# Fitting a nanobody to a viral phosphohydrolase

How can a binder grip a surface where oily side chains lie among charged ones? Covering the oily groups is favorable, but burying a charge without a partner is costly. A largely helical site on a viral metal-dependent phosphohydrolase posed this problem for a nanobody. All structures and binding changes here were computed, not measured.

Target sequence: MLDLEKRAEAYATEKHKGQKYGEHDYIYHLRQVVENVIKRNQGHPLLSTLIAIAWLHDVLEDTDTTYKELEREFGTAVAFCVARLSKHPDLSYQEYMELIVAAALAREVKICDTMANMVESIKSGNAKGLVKYPRQLTILVTGVYYE

Starting nanobody: QVQLVESGGGLVQAGDSLRLSCAASGRTFRIHHVAWFRQAPGKEREFVAAILWFWGGTYYADSVRGRFTISKDNAKNTVNLRMNSLKSEDTAIYYCAASTDPPDYGYFRPEEFDYWGQGTQVTVSS

The two are predicted to dock like this:
């Protein structure tokens, strides 16, 4: 049996097959997020769980993956956090951010995801990202929503 | 803060069907899942069925699997329990409840639920 991290990586790789992130395959983005999780969470007792959540964090939002499939494959804790990281169409941005801030593991993965997107926005000169991601990071770090 | 209001209870005969509804209002975006519980006289509340608020997964007690169906109407923020092939053993007060947290290892224990409706009586006569 592959360990949790390897199973999550393999699953996300298959589900995001053909999806792009700028000029890169989507897996490039996921690797950047996982790298941030590792750097920020050395020694964390749930580091493997955080890494799995990072690999999987967009599978509900971007693919045909269902919550029940995630729960069966990766357990309730991983599935819950991935769901918190997935913006359902019925959620406002403020409601989405509130749900993430309230869930410690999801919050940490979202910080790492936001960092990766901000770095990529700098590299590509993406003006929209350069406005969005510093503000988002501030909300995640402080826990205080602002317009 | 979430408010839950049940409706649809009543008196029916064994073999009949009945549909319960649970209307949710307030800060419903915080809900992780909604469950139906039931309580017969002199017994503890027991889990009947649950549904995830946003992502649609469903769970059933063994005693109702195949007879009851839980669903959610997103437009109305309601959770419905369609109860088919009712038995006298199904007689109880039915409660809907909502939790903001995932269930502990696949259990749906009453103490894990943050918000409760008032209950609606279902009576199944033989």
């Amino acid at each position: 049996m592959l360990d949790l991290e390897k199973r999550a990586e393999a699953y996300a790789t298959e589900k995001h097959k053909g999806q792009k992130y700028g000029e890169h395959d989507y897996i490039y983005h996921l690797r950047q997020v996982v790298e941030n999780v590792i750097k920020r969470n050395q020694g964390h007792p749930l580091l493997s769980t955080l890494i799995a959540i990072a690999w999987l964090h967009d599978v509900l939002e971007d693919t045909d993956t269902t919550y029940k499939e995630l729960e069966r494959e990766f357990g309730t804790a991983v599935a819950f956090c991935v769901a918190r990281l997935s913006k359902h169409p019925d959620l406002s941005y403020q409601e989405y951010m509130e749900l993430i801030v309230a869930a410690a593991l999801a919050r940490e993965v979202k910080i790492c995801d936001t960092m990766a997107n901000m770095v990529e926005s700098i590299k590509s000169g993406n003006a929209k990202g350069l406005v969005k991601y510093p503000r988002q990071l501030t909300i995640l770090v402080t826990g205080v929503y602002y317009e | 803060q979430v408010q839950l209001v049940e409706s649809g209870g009543g008196l029916v005969q064994a073999g009949d069907s009945l549909r319960l509804s649970c209307a949710a209002s307030g800060r419903t975006f915080r809900i992780h899942h909604v469950a139906w519980f039931r309580q017969a006289p002199g017994k503890e509340r027991e889990f009947v069925a649950a549904i995830l608020w946003f992502w649609g997964g469903t769970y059933y007690a063994d005693s109702v699997r195949g007879r009851f169906t839980i669903s959610k109407d997103n437009a109305k923020n309601t959770v419905n329990l369609r109860m088919n092939s009712l038995k006298s053993e199904d007689t109880a007060i039915y409660y809907c409840a909502a939790s903001t947290d995932p269930p502990d290892y696949g259990y749906f224990r009453p103490e894990e639920f943050d918000y409760w409706g008032q209950g609606t009586q279902v009576t199944v006569s033989s």

Numbering runs sequentially along each chain, without an antibody scheme. All three of the nanobody's binding loops met the target: CDR1 mainly near target Glu98, CDR2 from target Tyr67 across to His88, and CDR3 around target Phe80.

## 1. R27G, F29I, T100V

With R27G, F29I and T100V, predicted affinity fell sharply. In CDR1, Arg27 had formed a salt bridge with target Glu98, and Phe29 had rested against target Glu95, Glu98 and Leu99. Binder Thr100 had shared a backbone hydrogen bond with target Arg84. The mutant could not be placed reliably, leaving the blame undivided, and the starting design stayed.

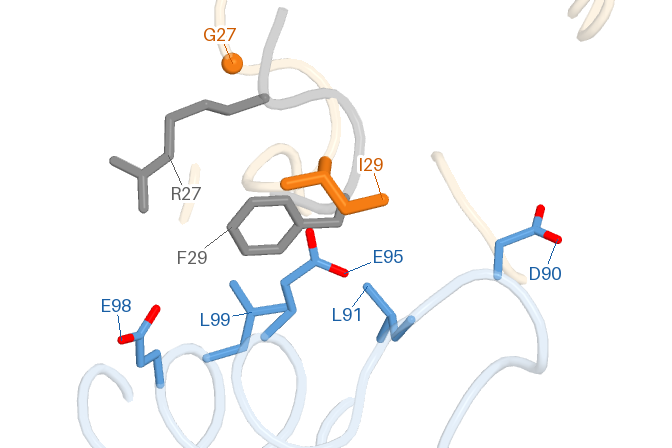
F29I and R27G near target Glu95, Glu98 and Leu99, with old side chains gray, new ones orange and target residues blue. The close-ups each come from a single predicted structure, whose polar contacts are dashed; the text follows the consensus of the predictions, so the two can differ.

## 2. P102G

When P102G went into the binder, modelled affinity rose. Pro102 in CDR3 had lain against target Thr76 and Phe80. Glycine only grazed Phe80, but binder Pro103 gained a backbone hydrogen bond to target Thr76. Removing a rigid proline may have let the loop settle. This became the best design so far.

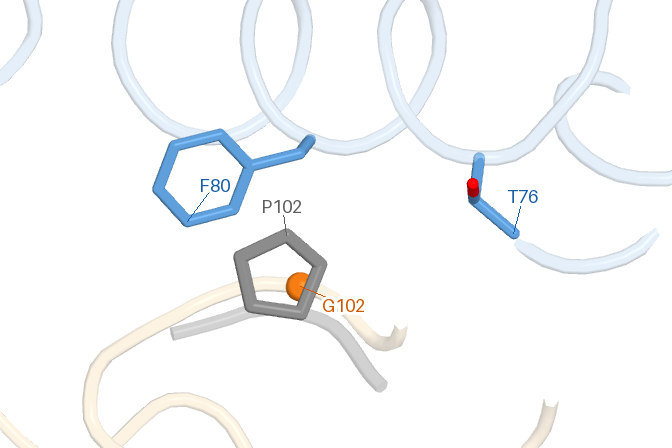
P102G beside target Thr76 and Phe80.

## 3. W55Y

For W55Y, computed binding was much weaker. Trp55 in CDR2 had spanned target Leu60, Tyr67, Ala83, Ser86 and His88, whereas tyrosine missed Ser86 and His88. A single ring was apparently too small to bridge from the helices to the adjoining loop. Tryptophan was kept.

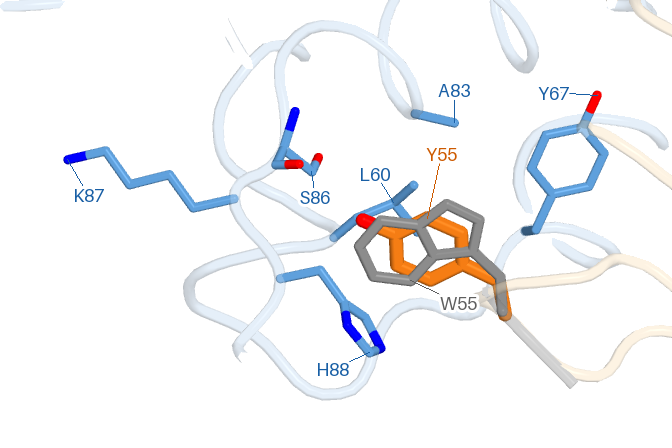
W55Y among target Leu60, Tyr67, Ala83, Ser86 and His88.

## 4. W55I, D101I, G102Y

Following W55I, D101I and G102Y, the complex was predicted to be far less stable, and the mutant was dropped. Binder Trp55 gave up its broad ring, while binder Asp101 and Gly102, which had skimmed target Phe80, became bulkier. No dependable arrangement emerged. Given W55Y, losing tryptophan was a likely contributor, though it was not isolated here.

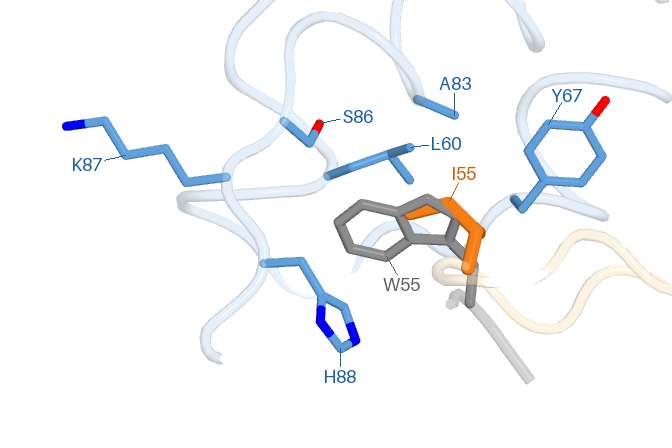
W55I with target Tyr67, Ala83, Ser86 and His88.

## 5. F54S

The modelled interface after F54S was much less stable. Phe54 in CDR2 had leaned on target His88 and Leu91, with a backbone hydrogen bond to His88. With serine, the binder found no convincing position, suggesting that this target loop needs a sizeable nonpolar partner. Serine was rejected.

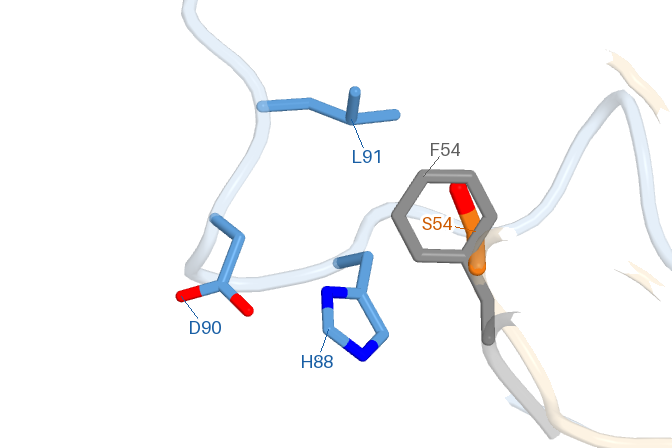
F54S beside target His88, Asp90 and Leu91.

## 6. D101V, P103K

Carrying D101V and P103K, the computed complex appeared far less stable than the best design so far. Binder residue 101 moved from the edge of target Phe80 to Ala102, and Lys103 lacked proline's backbone bond to target Thr76. The nanobody shifted, breaking other contacts, including the hydrogen bond between binder His32 and target Tyr67. The new contact seemingly could not repay these losses, and neither substitution was kept.

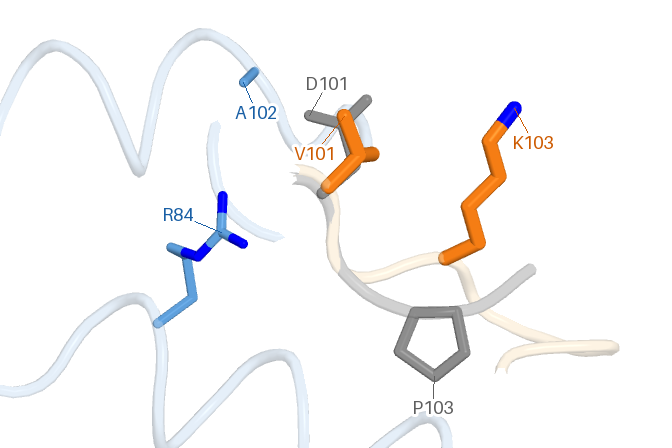
D101V and P103K near target Arg84 and Ala102, with the old binder overlaid on the new pose.

## 7. G57A, D104L

With G57A and D104L, affinity was expected to increase. In CDR2, alanine's methyl group settled against target Lys68, which glycine had scarcely reached. Although lysine ends in a charge, its hydrocarbon stem offers nonpolar surface. In CDR3, Leu104 brushed target Thr76, whereas aspartate had had no lasting partner. Either could have helped, and both entered the best design so far.

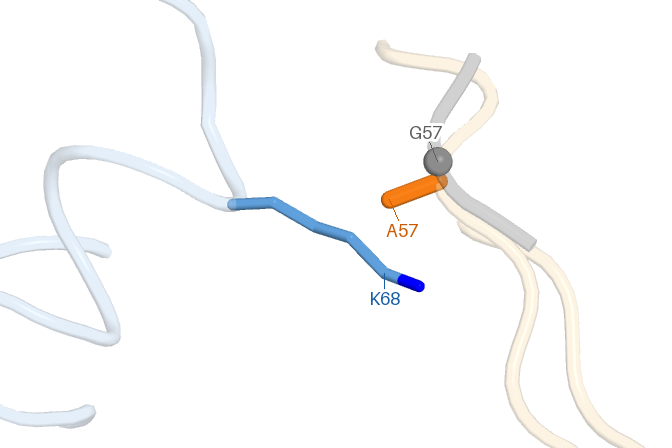
G57A beside target Lys68.

## 8. F29S, P103L, L104P

When F29S, P103L and L104P were introduced, predicted affinity dropped steeply. Binder Ser29 retained target Glu95 but lost Leu91, Glu98 and Leu99. Binder Leu103 and Pro104 merely grazed target Thr76, without the backbone bond at 103. Binder Arg27 also lost its salt bridge, and Trp55 some packing. The damage appeared widespread, and the mutant was discarded.

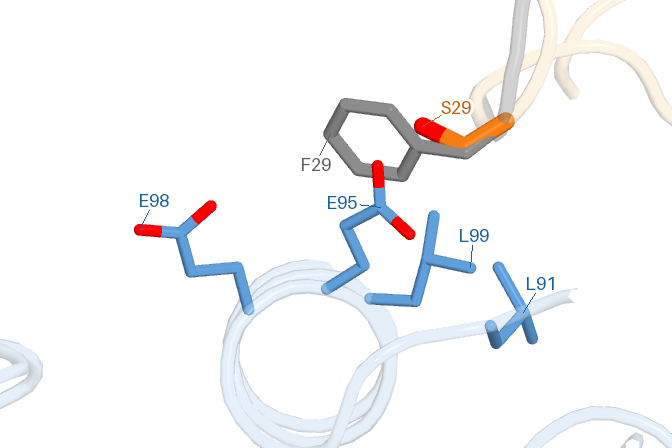
F29S facing target Leu91, Glu95, Glu98 and Leu99.

## 9. Y59R

For Y59R, modelled binding was far lower. Tyr59 in CDR2 had lain along target Lys68 and Glu71, hydrogen bonding to the latter. Arginine formed a salt bridge with Glu71 but brought positive charge near Lys68, which lost its contacts with binder Ala57 and Thr58. Repulsion plausibly outweighed the new attraction, a reason to inspect a charge's neighbors before pairing it. Tyrosine stayed.

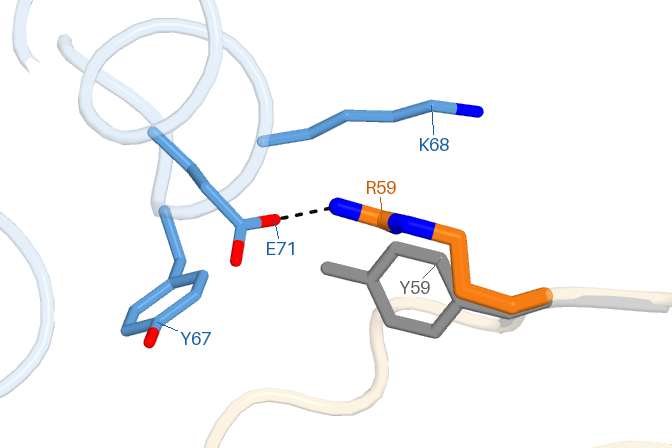
Y59R near target Tyr67, Lys68 and Glu71.

## 10. W55H, D101S, L104V

Following W55H, D101S and L104V, the predicted complex was less stable. Binder His55 held target Tyr67 and Ala83 but missed Ser86, much as tyrosine had. Binder Ser101 no longer brushed target Arg84, and Val104 lost touch with target Thr76, as did the backbone bond from binder Pro103. Shorter reach may explain the decline, and no substitution was retained.

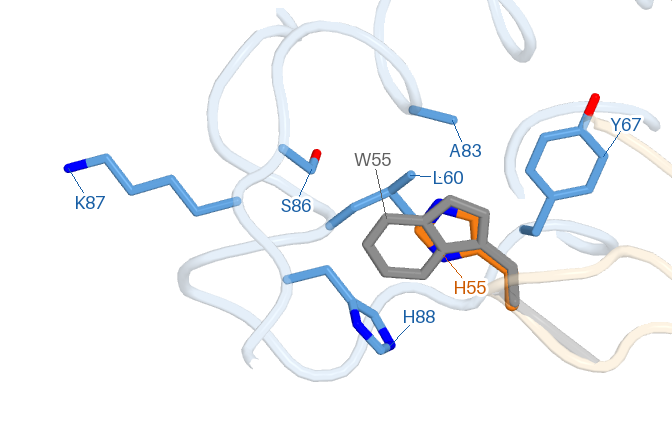
W55H among target Tyr67, Ala83 and Ser86.

## 11. R27N, A57G

The interface after R27N and A57G was computed to be less stable. Neutral Asn27 gave up the salt bridge to target Glu98, which also slipped from binder Phe29. Binder Gly57 again hardly reached target Lys68. Each substitution removed a contact, so their costs could not be separated, and both were dropped.

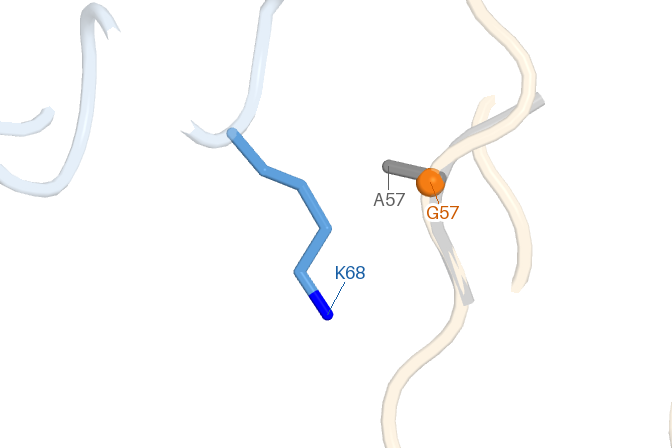
A57G beside target Lys68.

## 12. Y59K, T100Q, Y107W

Carrying Y59K, T100Q and Y107W, the modelled complex looked much less stable than the best design so far. In CDR3, Gln100 preserved the backbone bond to target Arg84, while Trp107 kept a hydrogen bond to target Glu71 and reached Tyr67. Binder Lys59 paired with target Glu71, yet target Lys68 again parted from binder Ala57 and Thr58. The resemblance to Y59R suggested that positive charge at 59 contributed. The mutant was set aside.

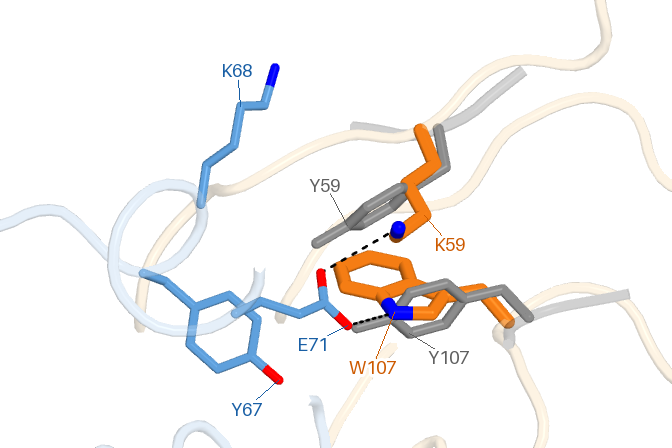
Y107W and Y59K around target Tyr67, Lys68 and Glu71.

## 13. H33L, F54L, Y105D

With H33L, F54L and Y105D, predicted affinity increased. Binder Leu54 preserved the backbone bond and the packing against target His88 and Leu91, so a ring seemed unnecessary there. Binder residue 33 still had no lasting contact, and Asp105 just reached target Thr76.

Elsewhere, binder His32 gained target Tyr67 and binder Leu104 gained target Phe80, while binder Phe29 and Trp55 lost some packing and Pro103 its backbone bond. These exchanges did not clearly explain the gain. All three substitutions joined the best design so far.

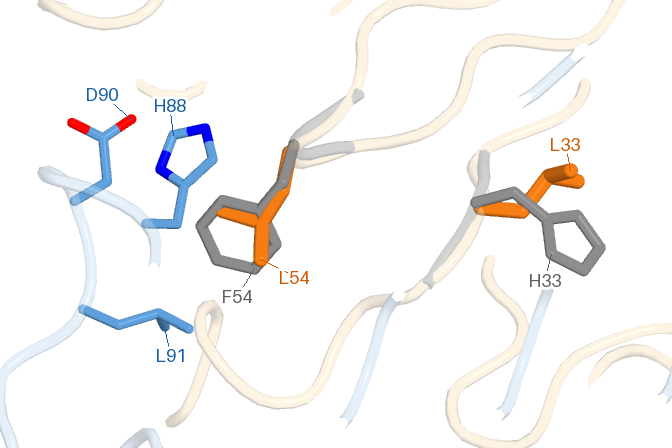
F54L and H33L, shown with target His88, Asp90 and Leu91.

## 14. L54F, A57T, D105P

When the binder took L54F, A57T and D105P, computed affinity fell. Binder Phe54 and Thr57 kept their predecessors' partners, while Pro105 lost the light touch on target Thr76. Binder Tyr59 left target Lys68 and binder Leu104 left target Phe80, although binder Phe29 and Pro103 gained packing. No single cause stood out, and the mutant was not kept.

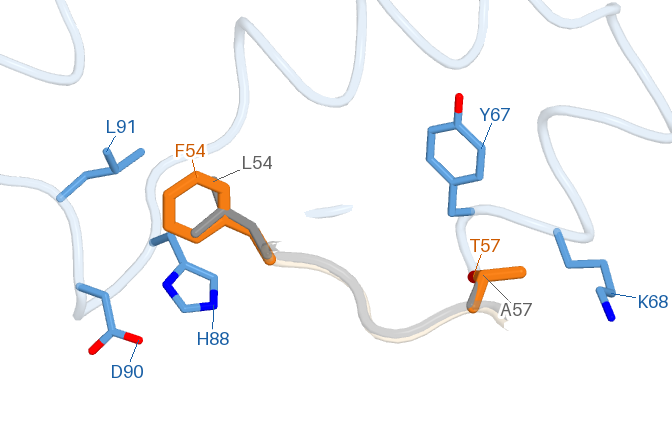
L54F and A57T with target Lys68, His88 and Leu91.

## 15. F29W, R30L, L54W

For F29W, R30L and L54W, predicted binding was much lower. Binder Trp29 hydrogen bonded to target Glu98 but lost Leu99. Binder Leu30 removed a positive charge near target Arg84 and met Glu98. Binder Trp54 lacked the backbone bond to target His88, which also lost binder Trp55. Despite new contacts around target Phe80, the larger rings may have crowded the site. The substitutions were rejected.

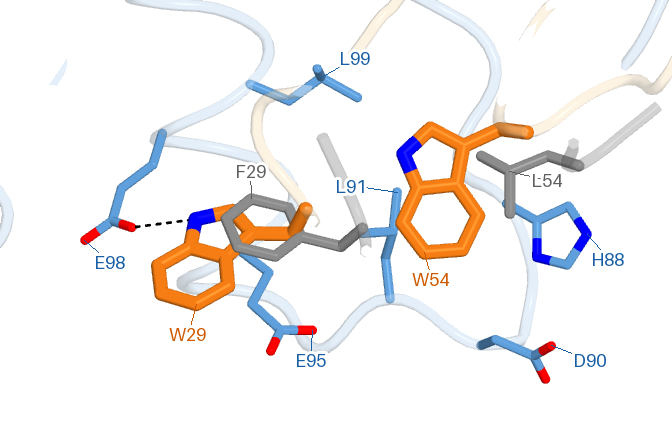
F29W and L54W near target His88, Leu91, Glu95 and Glu98.

## What the predictions favor

The overall best was mutant 13, carrying H33L, F54L, G57A, P102G, D104L and Y105D. It was predicted to bind far better than the start, with a confidently modelled interface.

Final sequence: QVQLVESGGGLVQAGDSLRLSCAASGRTFRIHLVAWFRQAPGKEREFVAAILWLWGATYYADSVRGRFTISKDNAKNTVNLRMNSLKSEDTAIYYCAASTDGPLDGYFRPEEFDYWGQGTQVTVSS

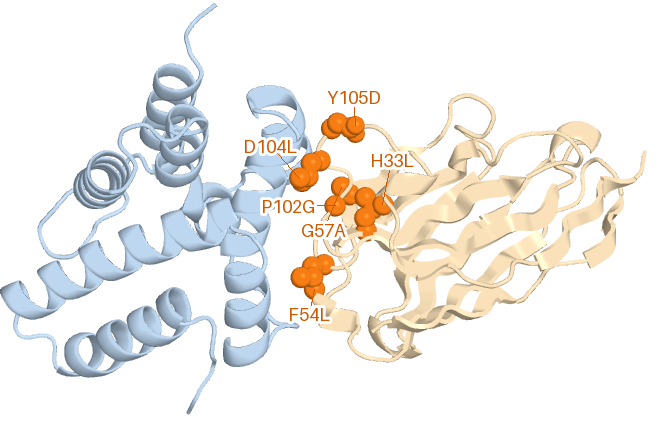
The final complex, with the target pale blue, the binder pale orange and side chains that differ from the start as orange spheres.

The clearest preferences lay in CDR2. The predictions favored tryptophan at 55, reaching target Ala83, Ser86 and His88; leucine or phenylalanine at 54, against target His88 and Leu91; and neutral tyrosine at 59, across target Lys68 and Glu71. In CDR3, they preferred glycine to proline at 102.

Combined substitutions gave less direct support to binder Arg27 opposite target Glu98, binder Phe29 on the same helix, and binder Ala57 against target Lys68. The final model also paired binder Asp101 with target Arg84 and laid binder Leu104 on target Phe80.

The predictions disfavored smaller side chains at 55, serine at 54, positive charge at 59 and, more tentatively, tryptophan at 29 and 54 together. They generally favored covering this site with closely fitting side chains, without bringing new charges up against like ones.